Substitutions in a nanobody against a bacterial PIN domain-containing protein

Target, a bacterial PIN domain-containing protein: MIWFYLDPSAWVKRYAAEPGSEVMDALWEAFTRGQGRAFCGWLGFSELVWVLQRWRNRRGQDEEAFRTVYWQFRQDCQQVVWCSLSWQQVQASVSWIVRYNLNATDALHLQLALEQASLGNGEVWLVSSDRRLVRAARSESLKSLDPEYCVIDTVKEIFG

Starting nanobody, numbered sequentially along the chain: EVQLVESGGGLVQAGGSLRLSCAASGFTIRHKLPYWYRQAPGKEREWVAAIINARIIVYADSVKGRFTISRDNSKNTVYLQMNSLKPEDTAVYYCNVADFYADDGDGNYWGQGTQVTVSS

The predicted pose of the binder on its target:
């Protein structure tokens, strides 16, 4: 089983045309086929909604466009294995703030991804386009996929 | 040096068709969000259509089923196919291409507009 922790910086590319959107679309198609498992902490839900709301406000978009994108996001959420955040995990994430100068939410994302990796229930990848977060993950020997710096064939290669 | 240039407007009879083009230069439209807007005389500019991502294309209710927005990244061009045109479609049509996070200035590009006139 291959686990993919979806950091909001990468996940948003599913809904917005950005560098790496094609890679994220390919990854989501794989999830739909049962190839690999997406997971994320509940804080990522709120972060994605905040990003979509800011897009709505900046563009003055028709409510139909926002509603359509939001419903696709909610549909995608049904394919995600969600992690609760405990006080123990908050305490553990302090190391990543201090060691790597991560902001609070990035440290929590990293902590949740590293804990899944420590279970030994398969390979774990961090999916993120946040440079500091990716660098910290690699320093902790966590595999990472930055959709801005790879191609669709990279997704195929992960699944072998 | 950065430009969006609309073309393909003109005079057409009701029920007819036109295809608008919006060519970009000085930047690439790949990974940006294309929109069409229009402004009729004496009215506010209104949104017509947008490509949000590969899976989501949205239209204003007044044009659904008649208009189709598309893009060709290799030609750096956005299109609006307008079928079954009505006199109320008469307007200046504007192309807009923007980054997802763009505000009023950076990464938000507008064309000069092209006139579409539909006679009854």
């Amino acid at each position: 089983m291959i686990w993919f922790y979806l950091d909001p910086s990468a996940w948003v590319k599913r809904y917005a045309a950005e560098p790496g959107s094609e890679v994220m679309d390919a990854l989501w198609e794989a999830f739909t086929r049962g190839q690999g498992r997406a997971f994320c902490g509940w804080l990522g839900f709120s972060e994605l909604v905040w990003v979509l709301q800011r897009w709505r406000n900046r563009r003055g978009q028709d409510e139909e466009a926002f509603r359509t994108v939001y419903w696709q996001f909610r549909q995608d959420c049904q394919q995600v294995v969600w992690c609760s955040l405990s006080w123990q995990q908050v305490q553990a994430s302090v190391s990543w703030i201090v060691r790597y100068n991560l902001n609070a939410t990035d440290a929590l994302h990293l902590q949740l991804a590293l804990e899944q990796a420590s279970l030994g229930n398969g390979e774990v990848w961090l999916v993120s386009s946040d440079r500091r977060l990716v660098r910290a993950a690699r320093s902790e020997s966590l595999k990472s996929l930055d959709p801005e710096y790879c191609v669709i064939d990279t997704v195929k290669e992960i699944f072998g | 040096e950065v430009q969006l240039v609309e073309s393909g407007g003109g005079l057409v009879q009701a029920g007819g068709s036109l295809r608008l083009s919006c060519a970009a230069s000085g930047f690439t439209i790949r990974h940006k969000l294309p929109y069409w807007y229009r402004q009729a005389p004496g009215k506010e500019r209104e949104w017509v259509a947008a490509i949000i991502n590969a899976r989501i294309i949205v239209y204003a209710d007044s044009v659904k089923g008649r208009f189709t927005i598309s893009r060709d990244n290799s030609k750096n061009t956005v299109y609006l196919q307008m079928n079954s045109l009505k006199p109320e479609d008469t307007a200046v049509y504007y192309c807009n291409v923007a980054d997802f996070y763009a505000d009023d200035g950076d990464g938000n590009y507008w064309g000069q507009g092209t006139q579409v006139t539909v006679s009854s």

All structures and binding effects described here were computed, not measured.

1. With N53S, the predicted affinity for the target rose. In CDR2, the asparagine had packed against target Y15 and hydrogen-bonded to its backbone, whereas serine only grazed target R14 through A17. Elsewhere, binder Y37 gained a hydrogen bond to the target R59 backbone, binder W47 reached target A65, and binder I56 exchanged target T68 for Y15. The gain may have come from this resettling. The variant became the current lead.

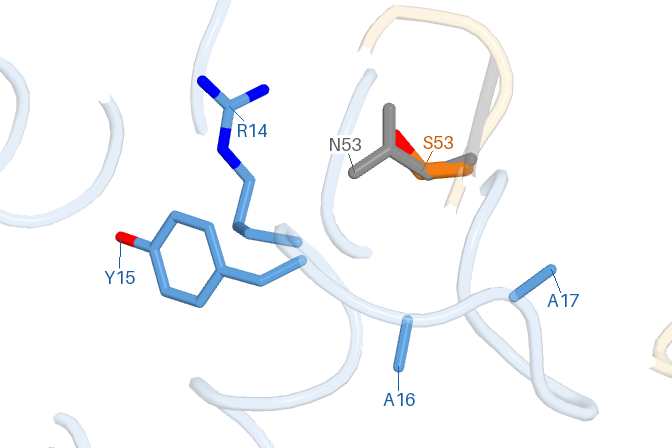
N53S beside target R14, Y15, A16 and A17, with the old side chain gray, the new one orange and target residues blue. These views use one predicted model apiece and draw its polar contacts as dashes; the discussion ignores those that don't recur across predictions.

2. The Y101F variant's modelled grip was far looser than the current lead's. The CDR3 tyrosine had lightly touched target V12, E18, V51 and R58. Phenylalanine packed against V51 and R58 and bonded to R58 through its own backbone, while binder F100 lost its V51 contact and R58 bond. The new ring may have competed with its neighbour, and it was not kept.

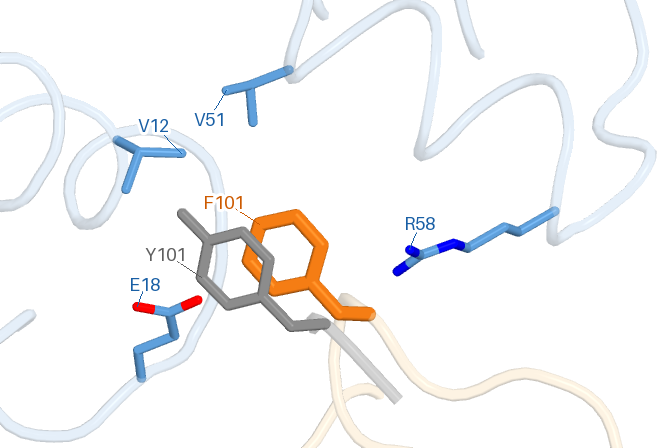
Y101F with target V12, E18, V51 and R58.

3. The H31N variant was predicted to keep roughly the affinity of the current lead. Both CDR1 side chains rested against target E18 and P19, but only histidine hydrogen-bonded to target E22, suggesting that this bond contributed little. H31 stayed.

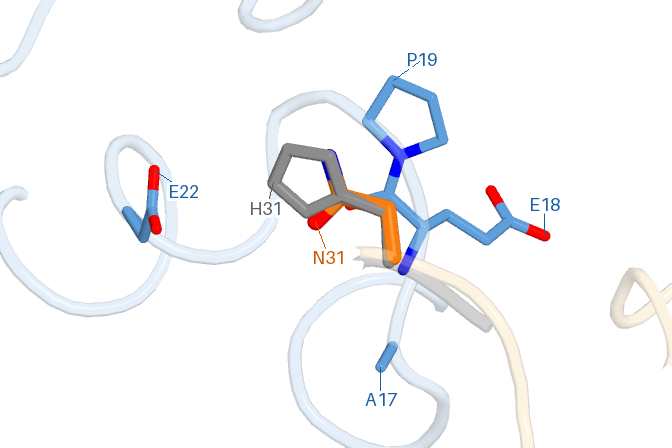
H31N with target A17, E18, P19 and E22.

4. Following L33E+I56L+Y101H, the nanobody was predicted to bind far more weakly. Binder L33 in CDR1 had contacted target A17 and W55, binder I56 in CDR2 had contacted target Y15 and Q72, and binder Y101 had made only glancing contacts. The variant could not be placed reliably on the target. A charge beside W55 may have been costly, but no substitution was isolated, and none was kept.

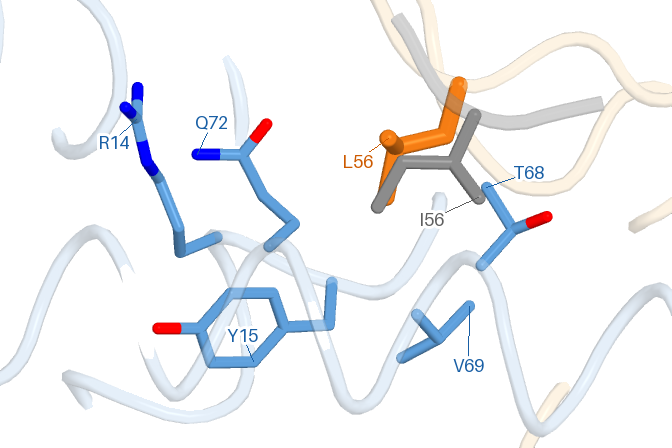
I56L with target R14, Y15, T68, V69 and Q72.

5. With R55Y, the computed affinity fell. The CDR2 arginine had formed a salt bridge with target D25 and a hydrogen bond to the target R14 backbone, despite lying near R14's like charge. Tyrosine lay against D25 and hydrogen-bonded to target E29, which apparently did not compensate. R55 was retained.

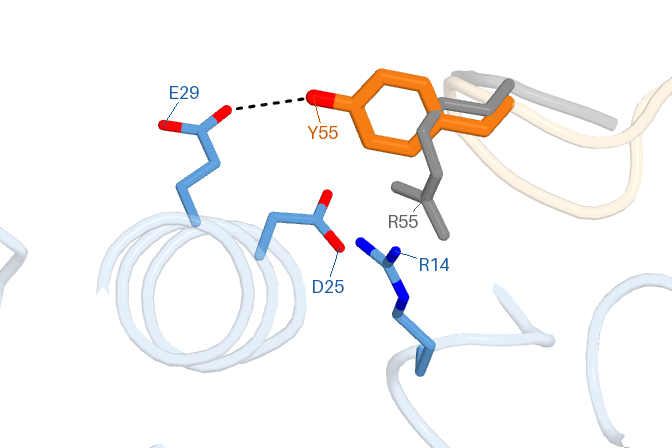
R55Y with target R14, D25 and E29.

6. The Y101R variant's predicted grip was tighter than before. Arginine replaced the tyrosine's marginal contacts with a salt bridge to target E18. Pairing a long, positive side chain with this acidic loop residue probably accounted for the gain. The variant, carrying N53S+Y101R, became the current lead.

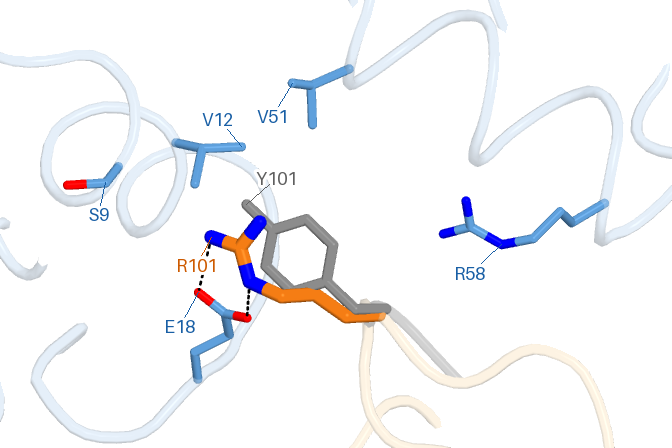
Y101R with target S9, V12, E18, V51 and R58.

7. The L33G+Y35K+R101Q variant was expected to lose a great deal of affinity. Glycine gave up the leucine's packing against target A17 and W55, and glutamine lost the salt bridge to target E18. In CDR1, lysine traded the tyrosine's hydrogen bonds to target W55 and R59 for a salt bridge with target D62, while bringing positive charge close to R59. Any of these changes could have contributed, and all were discarded.

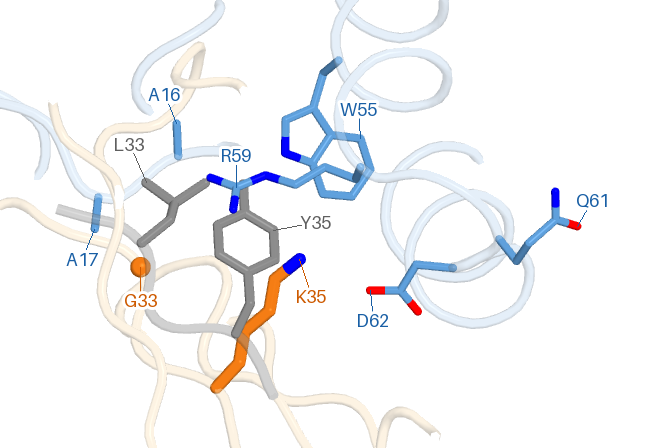
Y35K and L33G with target A16, A17, W55, R59, Q61 and D62.

8. Following N96W, modelled binding was weaker. The CDR3 asparagine had hydrogen-bonded to target R59, whereas tryptophan only packed against it. Binder Y37 also lost its bond to the R59 backbone, and binder W47 shifted its contacts. A small polar group seemed to suit this arginine better than a bulky ring, and N96 stayed.

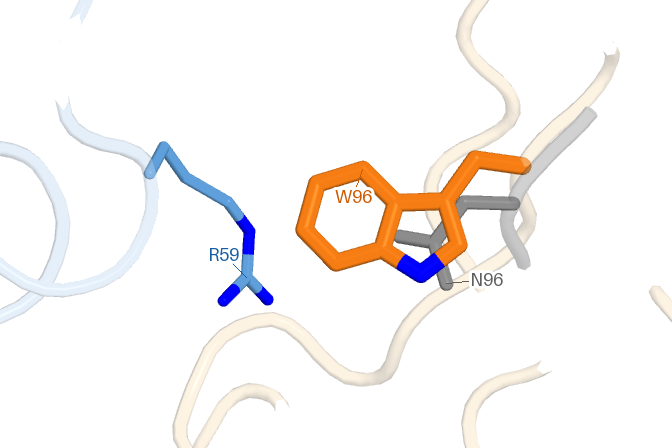
N96W with target R59.

9. With S53L, the predicted affinity fell sharply. Serine had skimmed target R14 through A17, and with leucine no dependable model of the complex emerged. A branched hydrophobic side chain may fit poorly against the polar backbone of that stretch. The current lead was unchanged.

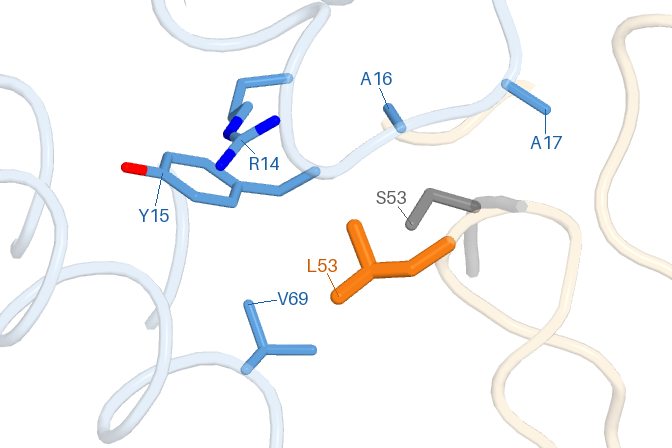
S53L with target R14, Y15, A16, A17 and V69.

10. The I56Y variant's computed grip was looser than before. Tyrosine kept the isoleucine's contacts with target Y15 and Q72, reached target V69 and hydrogen-bonded to Q72. These local gains did not explain the result. The cost may have arisen elsewhere, as binder Y37 lost its bond to the target R59 backbone and binder W47 left target A65. I56 was retained.

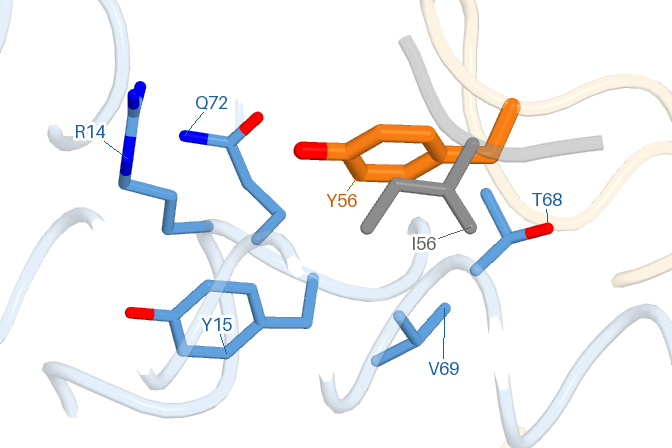
I56Y with target R14, Y15, T68, V69 and Q72.

11. The L33M+P34A+S53N variant was predicted to gain affinity. Methionine preserved the leucine's packing against target A17 and W55, and CDR1 position 34 had no stable target contact before or after. The restored asparagine hydrogen-bonded to the backbone of target R14 and A16, rather than Y15 as at the start. Nearby contacts rearranged, with binder R45 gaining a backbone hydrogen bond to target Q61 and binder I52 exchanging target A16 for V69. Because serine had been preferred in variant 1, the CDR1 substitutions may have supplied the gain or changed how asparagine fitted. All three were carried into the current lead, alongside R101.

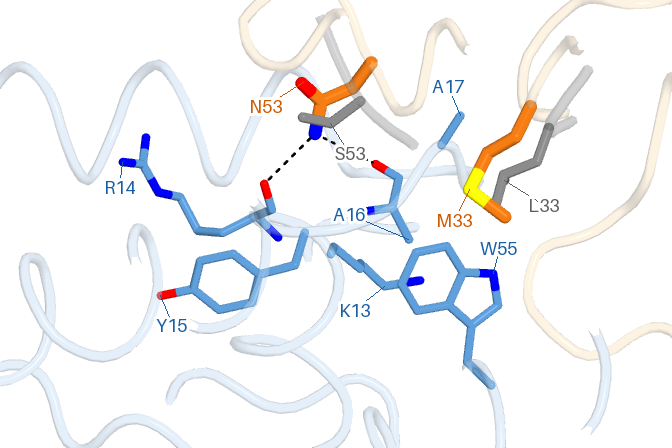
S53N and L33M with target K13 through A17 and W55.

12. Following N53D+R55N+D103P, the nanobody was expected to bind far more weakly. Binder N53 and R55 had both bonded to the target backbone, R55 had paired with target D25, and binder D103 in CDR3 had merely brushed target R58. The variant's position on the target was uncertain. A more negative CDR2 near D25, or a proline constraining CDR3, could have been responsible. None of the substitutions was kept.

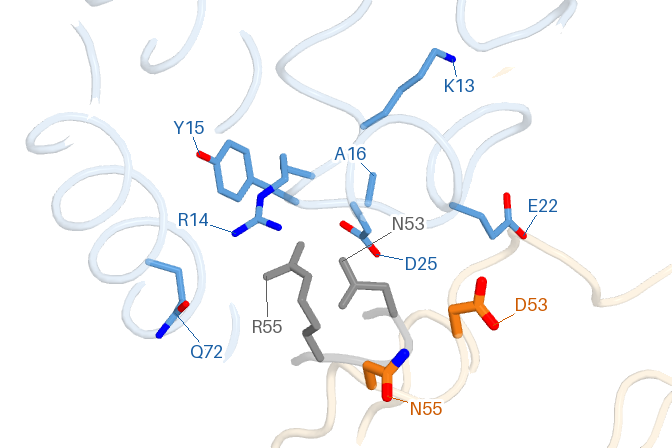
R55N and N53D, laid onto the earlier design's pose, with target residues including R14, A16, E22 and D25.

13. With F100L, the modelled affinity fell. The CDR3 phenylalanine had nestled among target V12, A16, E18, V51 and W55, its backbone bonding to target R58. Leucine kept the hydrophobic partners but lost E18 and the R58 bond, while binder M33 lost target W55 and binder Y35 lost its bond to target R59. The ring probably filled this site better, and F100 stayed.

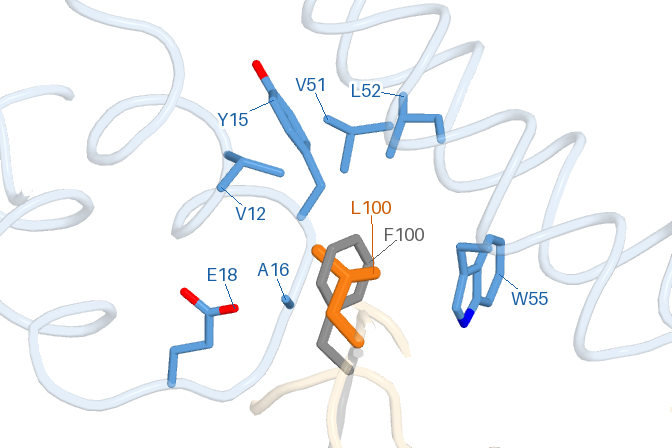
F100L with target residues including V12, A16, E18, V51 and W55.

14. The I52L variant's predicted grip was looser than the current lead's. In CDR2, leucine maintained the backbone-to-backbone hydrogen bond with target A17 and the packing against target W55, but both it and binder I56 lost touch with target V69. Binder N53 also lost its bond to target A16. Since the two side chains are equal in size, the branch position probably mattered. I52 was retained.

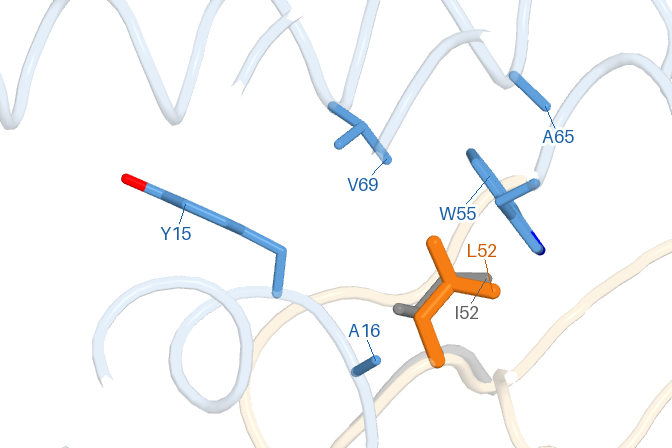
I52L with target Y15, A16, W55, A65 and V69.

15. The F100M variant was expected to lose affinity. Methionine still met target V12, A16 and W55, but lost E18, V51 and the backbone bond to R58. Binder R101 also came near the like charge of target K13. As with leucine, a nonaromatic side chain seemed an incomplete replacement for the flat ring, and it was not kept.

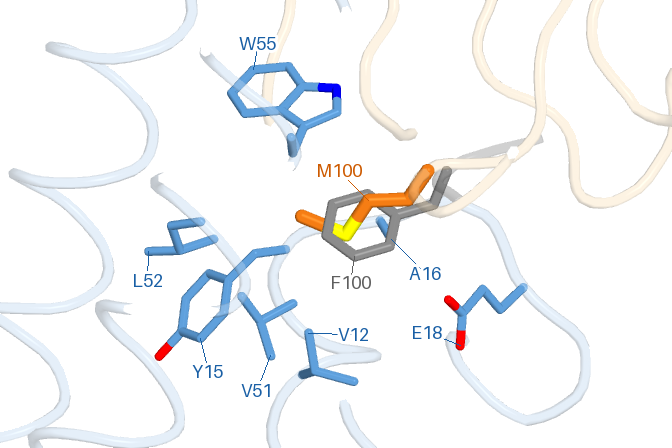
F100M with target residues including V12, A16, E18, V51 and W55.

16. Following M33V, the nanobody was predicted to bind about as strongly as before. Valine only grazed target A17 and W55, where methionine had packed, and binder I52 lost its backbone bond to A17. New contacts, including binder Y35 against target W55 and binder Y37 with the target R59 backbone, may have offset these losses. M33 stayed.

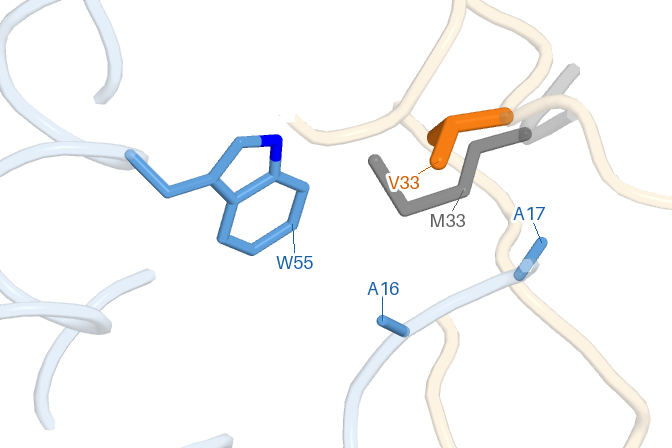
M33V with target A16, A17 and W55.

The best design overall was variant 11, which differed from the start by L33M+P34A+Y101R, position 53 having returned to asparagine. Its predicted binding was far stronger than the starting nanobody's, and its interface was modelled with confidence.

Final nanobody: EVQLVESGGGLVQAGGSLRLSCAASGFTIRHKMAYWYRQAPGKEREWVAAIINARIIVYADSVKGRFTISRDNSKNTVYLQMNSLKPEDTAVYYCNVADFRADDGDGNYWGQGTQVTVSS

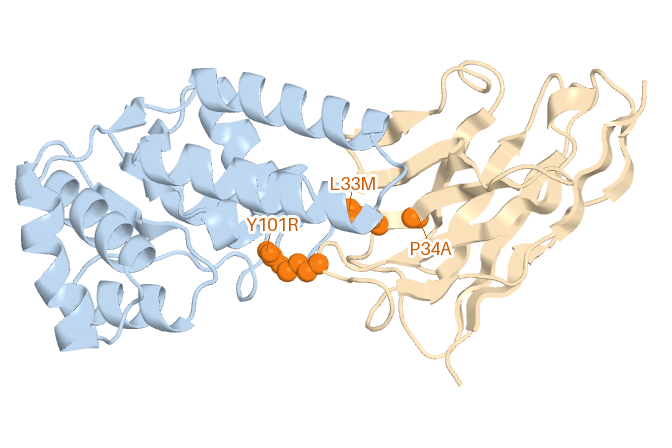
The final complex, with the target pale blue, the binder pale orange and side chains that differ from the start as orange spheres.

The predictions favored a hydrophobic core around target W55. Binder position 100 did better with phenylalanine than with leucine or methionine, position 52 with isoleucine than with leucine, and nearby position 56 with isoleucine than with tyrosine. Position 33 was more tolerant, accepting methionine and valine about equally.

Around that core, the predictions favored complementary charges and compact polar groups: binder R101 against target E18, binder R55 against target D25, and binder N96 bonding to target R59, joined in the final model by binder Y35 and Y37. Binder position 53 suited serine or asparagine, apparently depending on its surroundings, while the bond from binder H31 to target E22 seemed dispensable. The predictions disfavored leucine at binder position 53 and the aromatic replacements tried at 55, 56, 96 and 101, even where these added local contacts.